Researcher: The target is the PABC domain of mouse polyadenylate-binding protein 1-like: HQPLTVSMLAAAPLHEQKQMIGERLYSLIHDACAPLTGKITGMLLELDNLELLLLLESPESLHAKIEEAVAVLQVHRE

The starting binder is a nanobody: QVQLQESGGGLVQAGGSLRLSCTTSGFTSSNYFISWFRQAPGEEREFVGEIFRLVTNPRYADSVKGRFTISRDNAKNTFYLQMNSLKTEDTAVYYCARESYSLSAGFKDYSGPWGQGTQVTVSS

In silico complex, binder last:
């Protein structure tokens, strides 16, 4: 996927914006944590779209959020 | 409020095909999974497969890989389970369920509603 910018996101209808972000997050998270990709993507999509764009541009910030999500999943493993 | 309705079950001979539907309503977000489960009498519910509403990348249990396909029609708020090459061991009541996850609220397991299910019976 090409990088997602604020302009690209703002040009899309509101109902498509989370899908655009989700597709990019899914790809990046798959590389980091394949078994949990969908769950972590869904968890991160609750964040504001501007925060999500910053995560997409910062591998360090994204990995930190992935670790946070993994920790939440481990507490609620059933 | 949030509702799921399964349909499309029936009686079919082994080797045959059926397509099940899961129609959804009352969802306020598109950030969720639809999962298919099945349950034979006296057995625990068995995971069949799932699809994330936002990304086209379904997942399947090993027992059904290559035979079952999950898809969606977002305009109709409907998810499909296409079942091919059916075997007698696929006989069960099939259910769909919604799941979503949250950083702040943790894991929101398949809390419901579950539909009534749709019976699939595969005869030899």
């Amino acid at each position: 996927h090409q990088p997602l910018t604020v302009s690209m996101l703002a040009a899309a209808p509101l109902h498509e914006q989370k899908q655009m972000i989700g597709e990019r997050l899914y790809s990046l998270i798959h590389d980091a944590c394949a078994p949990l990709t969908g769950k972590i993507t869904g968890m991160l999509l609750e964040l504001d779209n501007l925060e999500l764009l910053l995560l997409l541009e910062s591998p360090e910030s994204l990995h930190a959020k992935i670790e946070e999500a993994v920790a939440v999943l481990q507490v609620h493993r059933e | 409020q949030v509702q799921l309705q399964e349909s499309g079950g029936g009686l079919v001979q082994a080797g045959g095909s059926l397509r099940l539907s899961c129609t959804t309503s009352g969802f306020t977000s598109s950030n969720y999974f639809i999962s298919w489960f099945r349950q034979a009498p006296g057995e625990e519910r068995e995971f069949v497969g799932e699809i994330f509403r936002l990304v086209t990348n379904p997942r399947y249990a090993d027992s059904v890989k290559g035979r079952f396909t999950i898809s969606r029609d977002n305009a109709k708020n409907t998810f499909y389970l296409q079942m091919n090459s059916l075997k007698t061991e696929d006989t069960a009541v099939y259910y769909c369920a919604r799941e979503s996850y949250s950083l702040s609220a943790g894991f929101k397991d398949y809390s419901g509603p579950w539909g009534q299910g749709t019976q699939v019976t595969v005869s030899s």

How does it sit on the target?

Modeller: It has no reliably predicted placement. Every structure and binding effect here is a computational judgement of a modelled interface, not a measurement. Residues are numbered sequentially along each chain, without an antibody scheme.

Researcher: The first round combines p.Phe33Ile in CDR1 with p.Leu54Ile, p.Thr56Gly and p.Asn57Arg in CDR2. Is binding tightened or loosened?

Modeller: Tightened, by the look of the prediction, and this becomes the incumbent, the design that further swaps build on. The binder now settles into a defined position. Its Ile33 rests on target Gly38 and Lys39, and its Ile54 on target Lys18, Gln19 and Leu45. Its Arg57 lies against target Tyr26 and hydrogen-bonds to Ser27, while its Gly56 makes no lasting contact. The swaps come together, so none earns the credit alone.

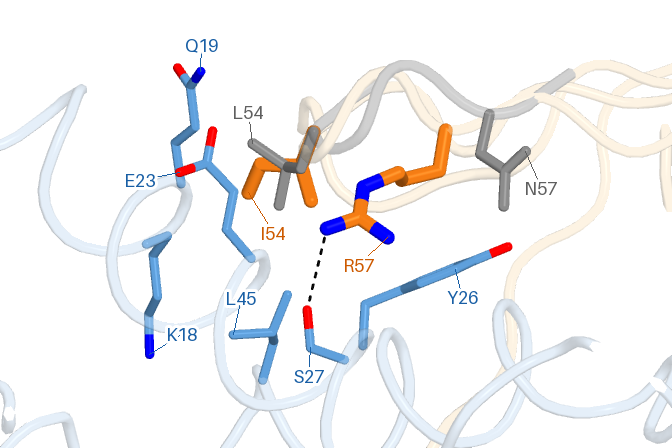
The swaps p.Leu54Ile and p.Asn57Arg, with old side chains gray, new ones orange, and target Lys18, Gln19, Glu23, Tyr26, Ser27 and Leu45 blue. The close-ups each come from a single predicted structure, whose polar contacts are dashed; a bond that most other predictions lack is treated as absent in the text.

Researcher: Is the effect of p.Pro58Thr, in CDR2, on affinity positive, negative or null?

Modeller: Positive, as predicted affinity goes, so it is carried forward. Proline has no steady contact, threonine only grazes target Tyr26, and binder Leu103 loses its packing on target Leu47. These contacts don't explain the gain; removing proline may relax the backbone.

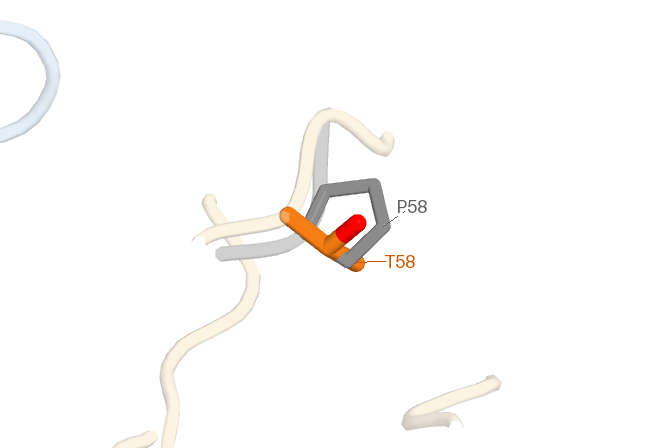
The swap p.Pro58Thr, with no target residue near enough to draw.

Researcher: Is the nanobody a worse binder than the incumbent after p.Gly106Met in CDR3?

Modeller: Yes, it is predicted to bind worse, so glycine stays. Glycine skims target Val72 and His76, whereas methionine packs against His76. Other contacts shift both ways, and the losses include binder Leu103 on target Glu68 and binder Ile54 on target Gln19. The added bulk may disturb how the loops sit.

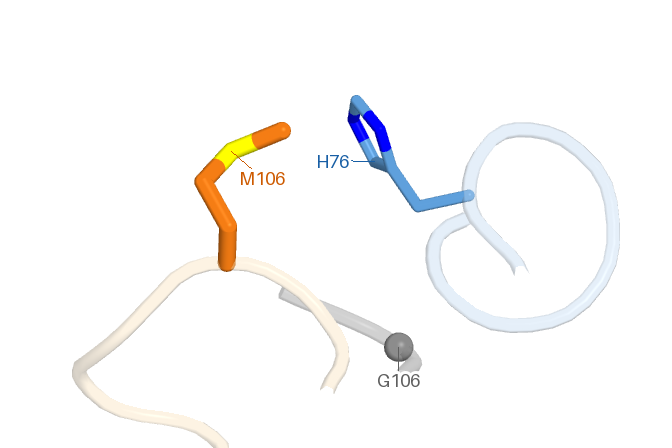
The swap p.Gly106Met beside target His76, with the old binder overlaid on the new pose.

Researcher: True or false: the p.Arg57Val variant would outperform the incumbent.

Modeller: False, it is expected to underperform, and is dropped. The incumbent's arginine forms a salt bridge with target Glu23, lies against Tyr26 and hydrogen-bonds to Ser27. Short, nonpolar valine keeps only the packing. New contacts elsewhere, including a salt bridge from binder Lys108 to target Glu46, apparently don't compensate.

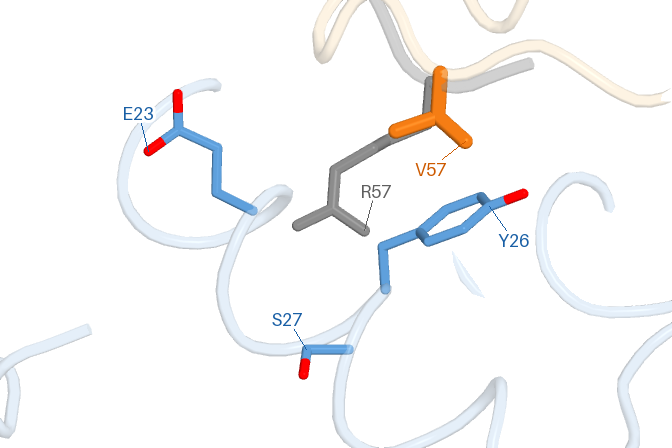
The swap p.Arg57Val with target Glu23, Tyr26 and Ser27.

Researcher: Is the p.Glu50Leu variant, changed in CDR2, going to bind worse?

Modeller: Yes, far worse in the prediction, so the incumbent stands. The glutamate only brushes target Gly38, yet with leucine the binder has no dependable placement. So light a contact doesn't explain this; the glutamate may support the binder's own loop structure.

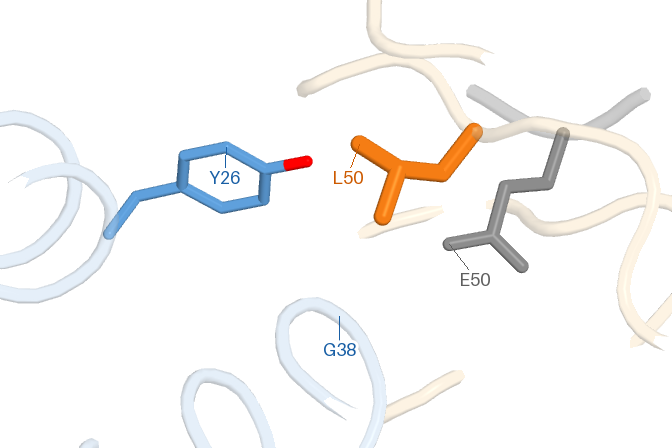
The swap p.Glu50Leu with target Tyr26 and Gly38.

Researcher: How would p.Glu50Gln and p.Phe52Asn in CDR2, plus p.Tyr101Phe and p.Leu103Tyr in CDR3, change the interaction?

Modeller: They are predicted to weaken it greatly, and none is kept. In the incumbent, Glu50 brushes target Gly38, and binder Phe52 covers target Tyr26, Thr41, Gly42 and Leu45. Binder Tyr101 rests on target Lys39 and Met43, and binder Leu103 on target Met43, Glu68 and Ala69. With all four changed, no trustworthy pose remains, and the blame can't be apportioned.

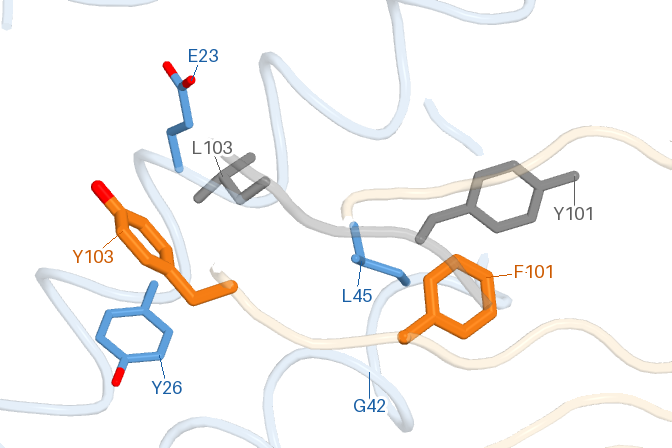
The swaps p.Leu103Tyr and p.Tyr101Phe with target Glu23, Tyr26, Gly42 and Leu45, the old binder overlaid on the new pose.

Researcher: With p.Phe52Leu, is binding tightened or loosened?

Modeller: Tightened, according to the prediction, giving a new incumbent. Leucine keeps the packing on target Tyr26 and Thr41 but gives up Gly42 and Leu45, and binder Val55 comes off target Tyr26. Lost contacts hardly explain a gain, though a smaller hydrophobic side chain may fit more comfortably against these helices.

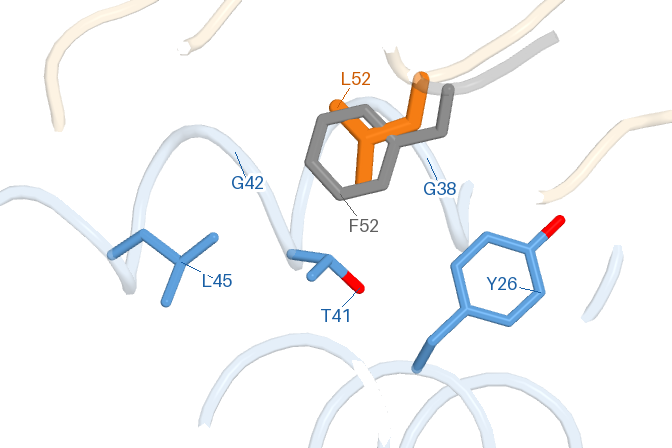
The swap p.Phe52Leu with target Tyr26, Gly38, Thr41, Gly42 and Leu45.

Researcher: This round combines p.Asn31Arg and p.Ile33Thr in CDR1, p.Val55Trp in CDR2 and p.Gly106His in CDR3. Is the effect on affinity positive, negative or null?

Modeller: Strongly negative, as computed, so all are discarded. Beforehand, binder Asn31 hydrogen-bonds to target Glu46 and the Gly42 backbone, and binder Ile33 rests on target Gly38 and Lys39. Binder Val55 sits on target Gly22, and binder Gly106 skims target Val72. Afterwards, the nanobody can't be placed reliably. Target glycines allow a close approach that bulkier partners might obstruct, but no swap is isolated here.

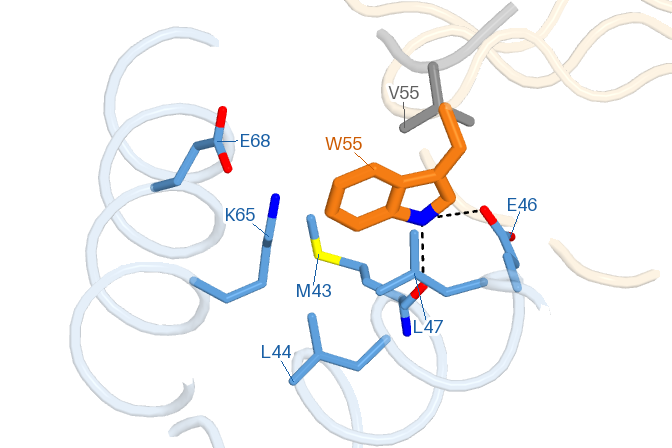
The swap p.Val55Trp with target Met43, Leu44, Glu46, Leu47, Lys65 and Glu68, the old binder overlaid on the new pose.

Researcher: Is it a worse binder after p.Lys108Ser in CDR3?

Modeller: No, it is predicted to bind about the same, and the incumbent stays. Lysine has no steady contact, and serine just reaches target His76. Binder Arg59 leaves target Pro35 and nears the like-charged target Lys39, while binder Arg57 loses its salt bridge to target Glu23. The tie suggests that those lost contacts aren't indispensable.

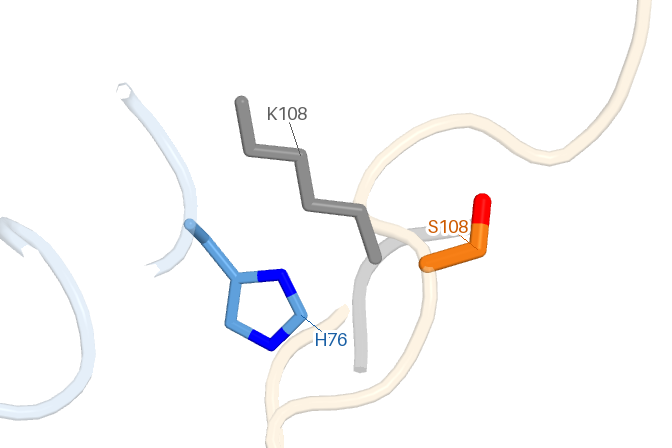
The swap p.Lys108Ser with target His76.

Researcher: True or false: the p.Gly106Leu variant would outperform the incumbent.

Modeller: False, it underperforms in the prediction and is set aside. Glycine lightly touches target Val72, while leucine finds no stable partner. Despite gains elsewhere, binder Leu52 loses target Tyr26 and, as with methionine, binder Leu103 loses target Glu68. The loop may need glycine's small size or backbone freedom.

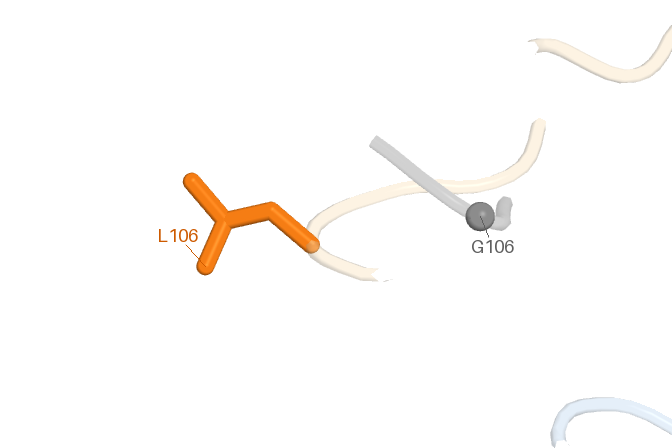
The swap p.Gly106Leu, with the old binder overlaid on the new pose and no target residue near enough to draw.

Researcher: Is the p.Tyr110Gly variant, changed in CDR3, going to bind worse?

Modeller: No, its modelled binding is better, and it becomes the incumbent. Neither residue touches the target consistently, so contacts offer no explanation. An indirect effect on the shape of CDR3 is possible.

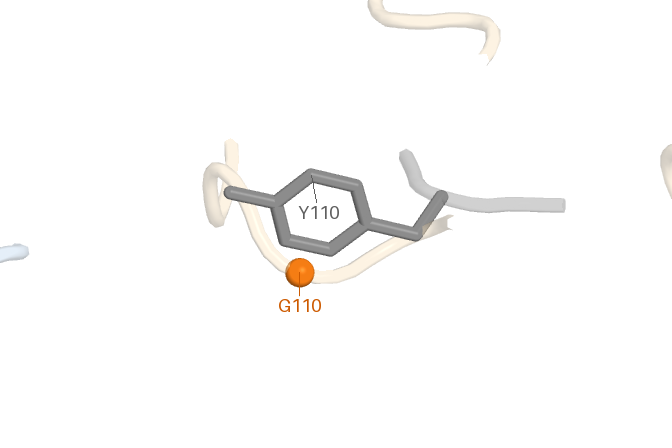
The swap p.Tyr110Gly, with the old binder overlaid on the new pose and no target residue within drawing range.

Researcher: How would p.Leu103Gln change the interaction?

Modeller: It is expected to weaken it, so leucine is retained. That leucine nestles among target Met43, Leu44, Leu47, Glu68 and Ala69, a largely hydrophobic patch. Glutamine merely grazes target Met43, Glu46 and Leu47, probably because its polar amide is costly to bury there. Among other shifts, binder Leu52 loses target Tyr26 and binder Ile54 loses target Leu45.

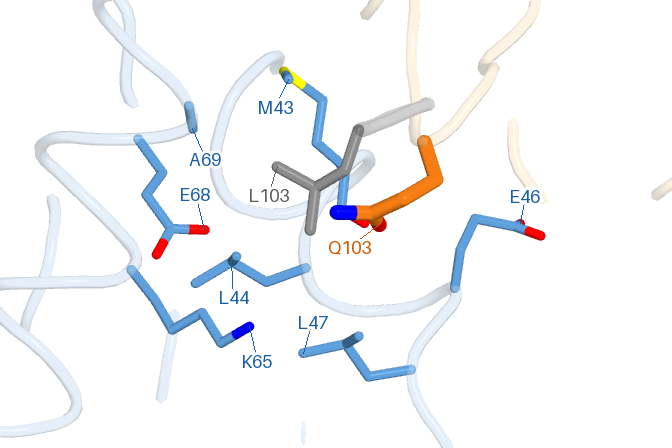
The swap p.Leu103Gln with target Met43, Leu44, Glu46, Leu47, Lys65, Glu68 and Ala69.

Researcher: With p.Leu52Gln, p.Arg57Tyr, p.Thr58Phe and p.Gly106Arg in one round, is binding tightened or loosened?

Modeller: Greatly loosened, by the look of the prediction, so the incumbent holds. Binder position 52 trades target Tyr26 and Thr41 for Gly38. Binder Tyr57 keeps target Tyr26 but lacks arginine's polar links to Glu23 and Ser27, and binder Phe58, like threonine, only brushes that tyrosine. Binder position 106 goes from skimming target Val72 and His76 to packing on Val75, with a backbone hydrogen bond to His76. Several of these changes could contribute to the loss.

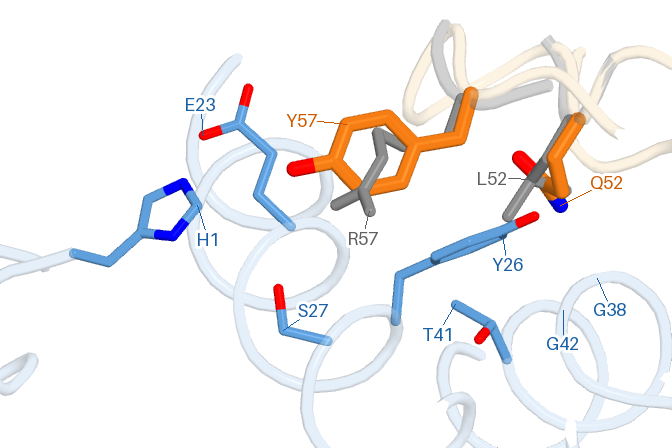
The swaps p.Arg57Tyr and p.Leu52Gln with target residues including Glu23, Tyr26, Ser27, Gly38 and Thr41.

Researcher: Is the effect of p.Thr58Leu on affinity positive, negative or null?

Modeller: About null, as computed, so threonine stays. Both residues only graze target Tyr26. Binder Leu103 loses target Leu44 and Leu47, while binder Asn31 and Tyr101 gain hydrogen bonds to target Glu46 and Glu78, respectively. The tie fits the idea that removing proline matters more than adding threonine.

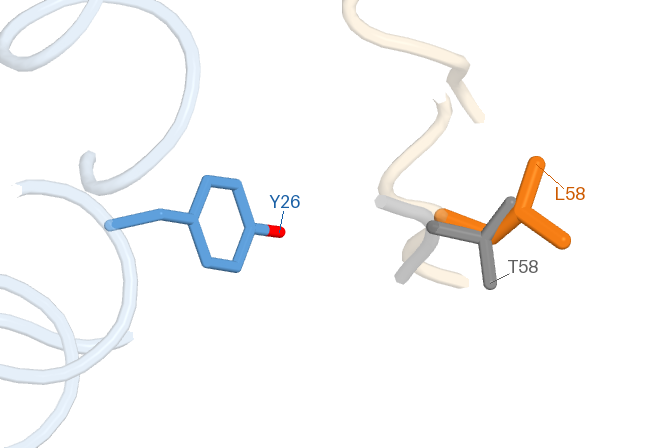
The swap p.Thr58Leu with target Tyr26.

Researcher: Which design is best overall?

Modeller: The one carrying p.Phe33Ile, p.Phe52Leu, p.Leu54Ile, p.Thr56Gly, p.Asn57Arg, p.Pro58Thr and p.Tyr110Gly. It has a confidently modelled interface and is predicted to bind far better than the start.

Its sequence is: QVQLQESGGGLVQAGGSLRLSCTTSGFTSSNYIISWFRQAPGEEREFVGEILRIVGRTRYADSVKGRFTISRDNAKNTFYLQMNSLKTEDTAVYYCARESYSLSAGFKDGSGPWGQGTQVTVSS

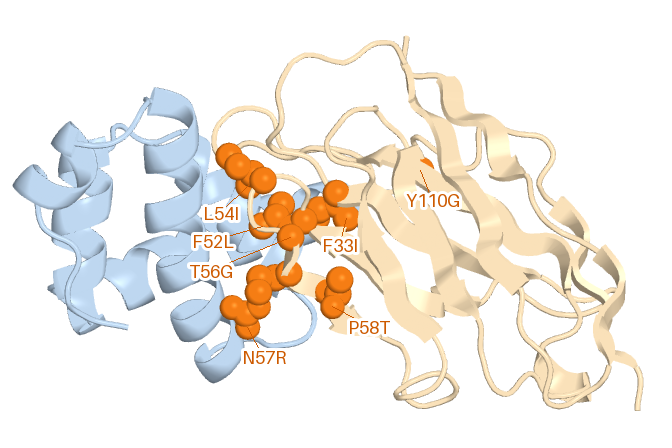
The whole final complex, with the target pale blue, the binder pale orange, and side chains that differ from the start as orange spheres.

Researcher: What does this target want from a binder?

Modeller: The predictions favor aliphatic side chains against its helices: binder Leu103 in the patch around target Met43, and binder Leu52, in preference to phenylalanine, on target Tyr26 and Thr41. At binder position 57 they favor arginine, which combines packing on target Tyr26 with polar links to Glu23 and Ser27.

The binder's Ile33, Ile54, Val55 and Tyr101 add packing, and its Asn31, Arg59 and Ala105 add hydrogen bonds, though none is tested alone. Away from close contact, the predictions prefer glycine to tyrosine at binder position 110, and threonine or leucine to proline at 58. They argue against bulk at 106, polar glutamine at 103, short valine at 57, and leucine in place of the binder's Glu50.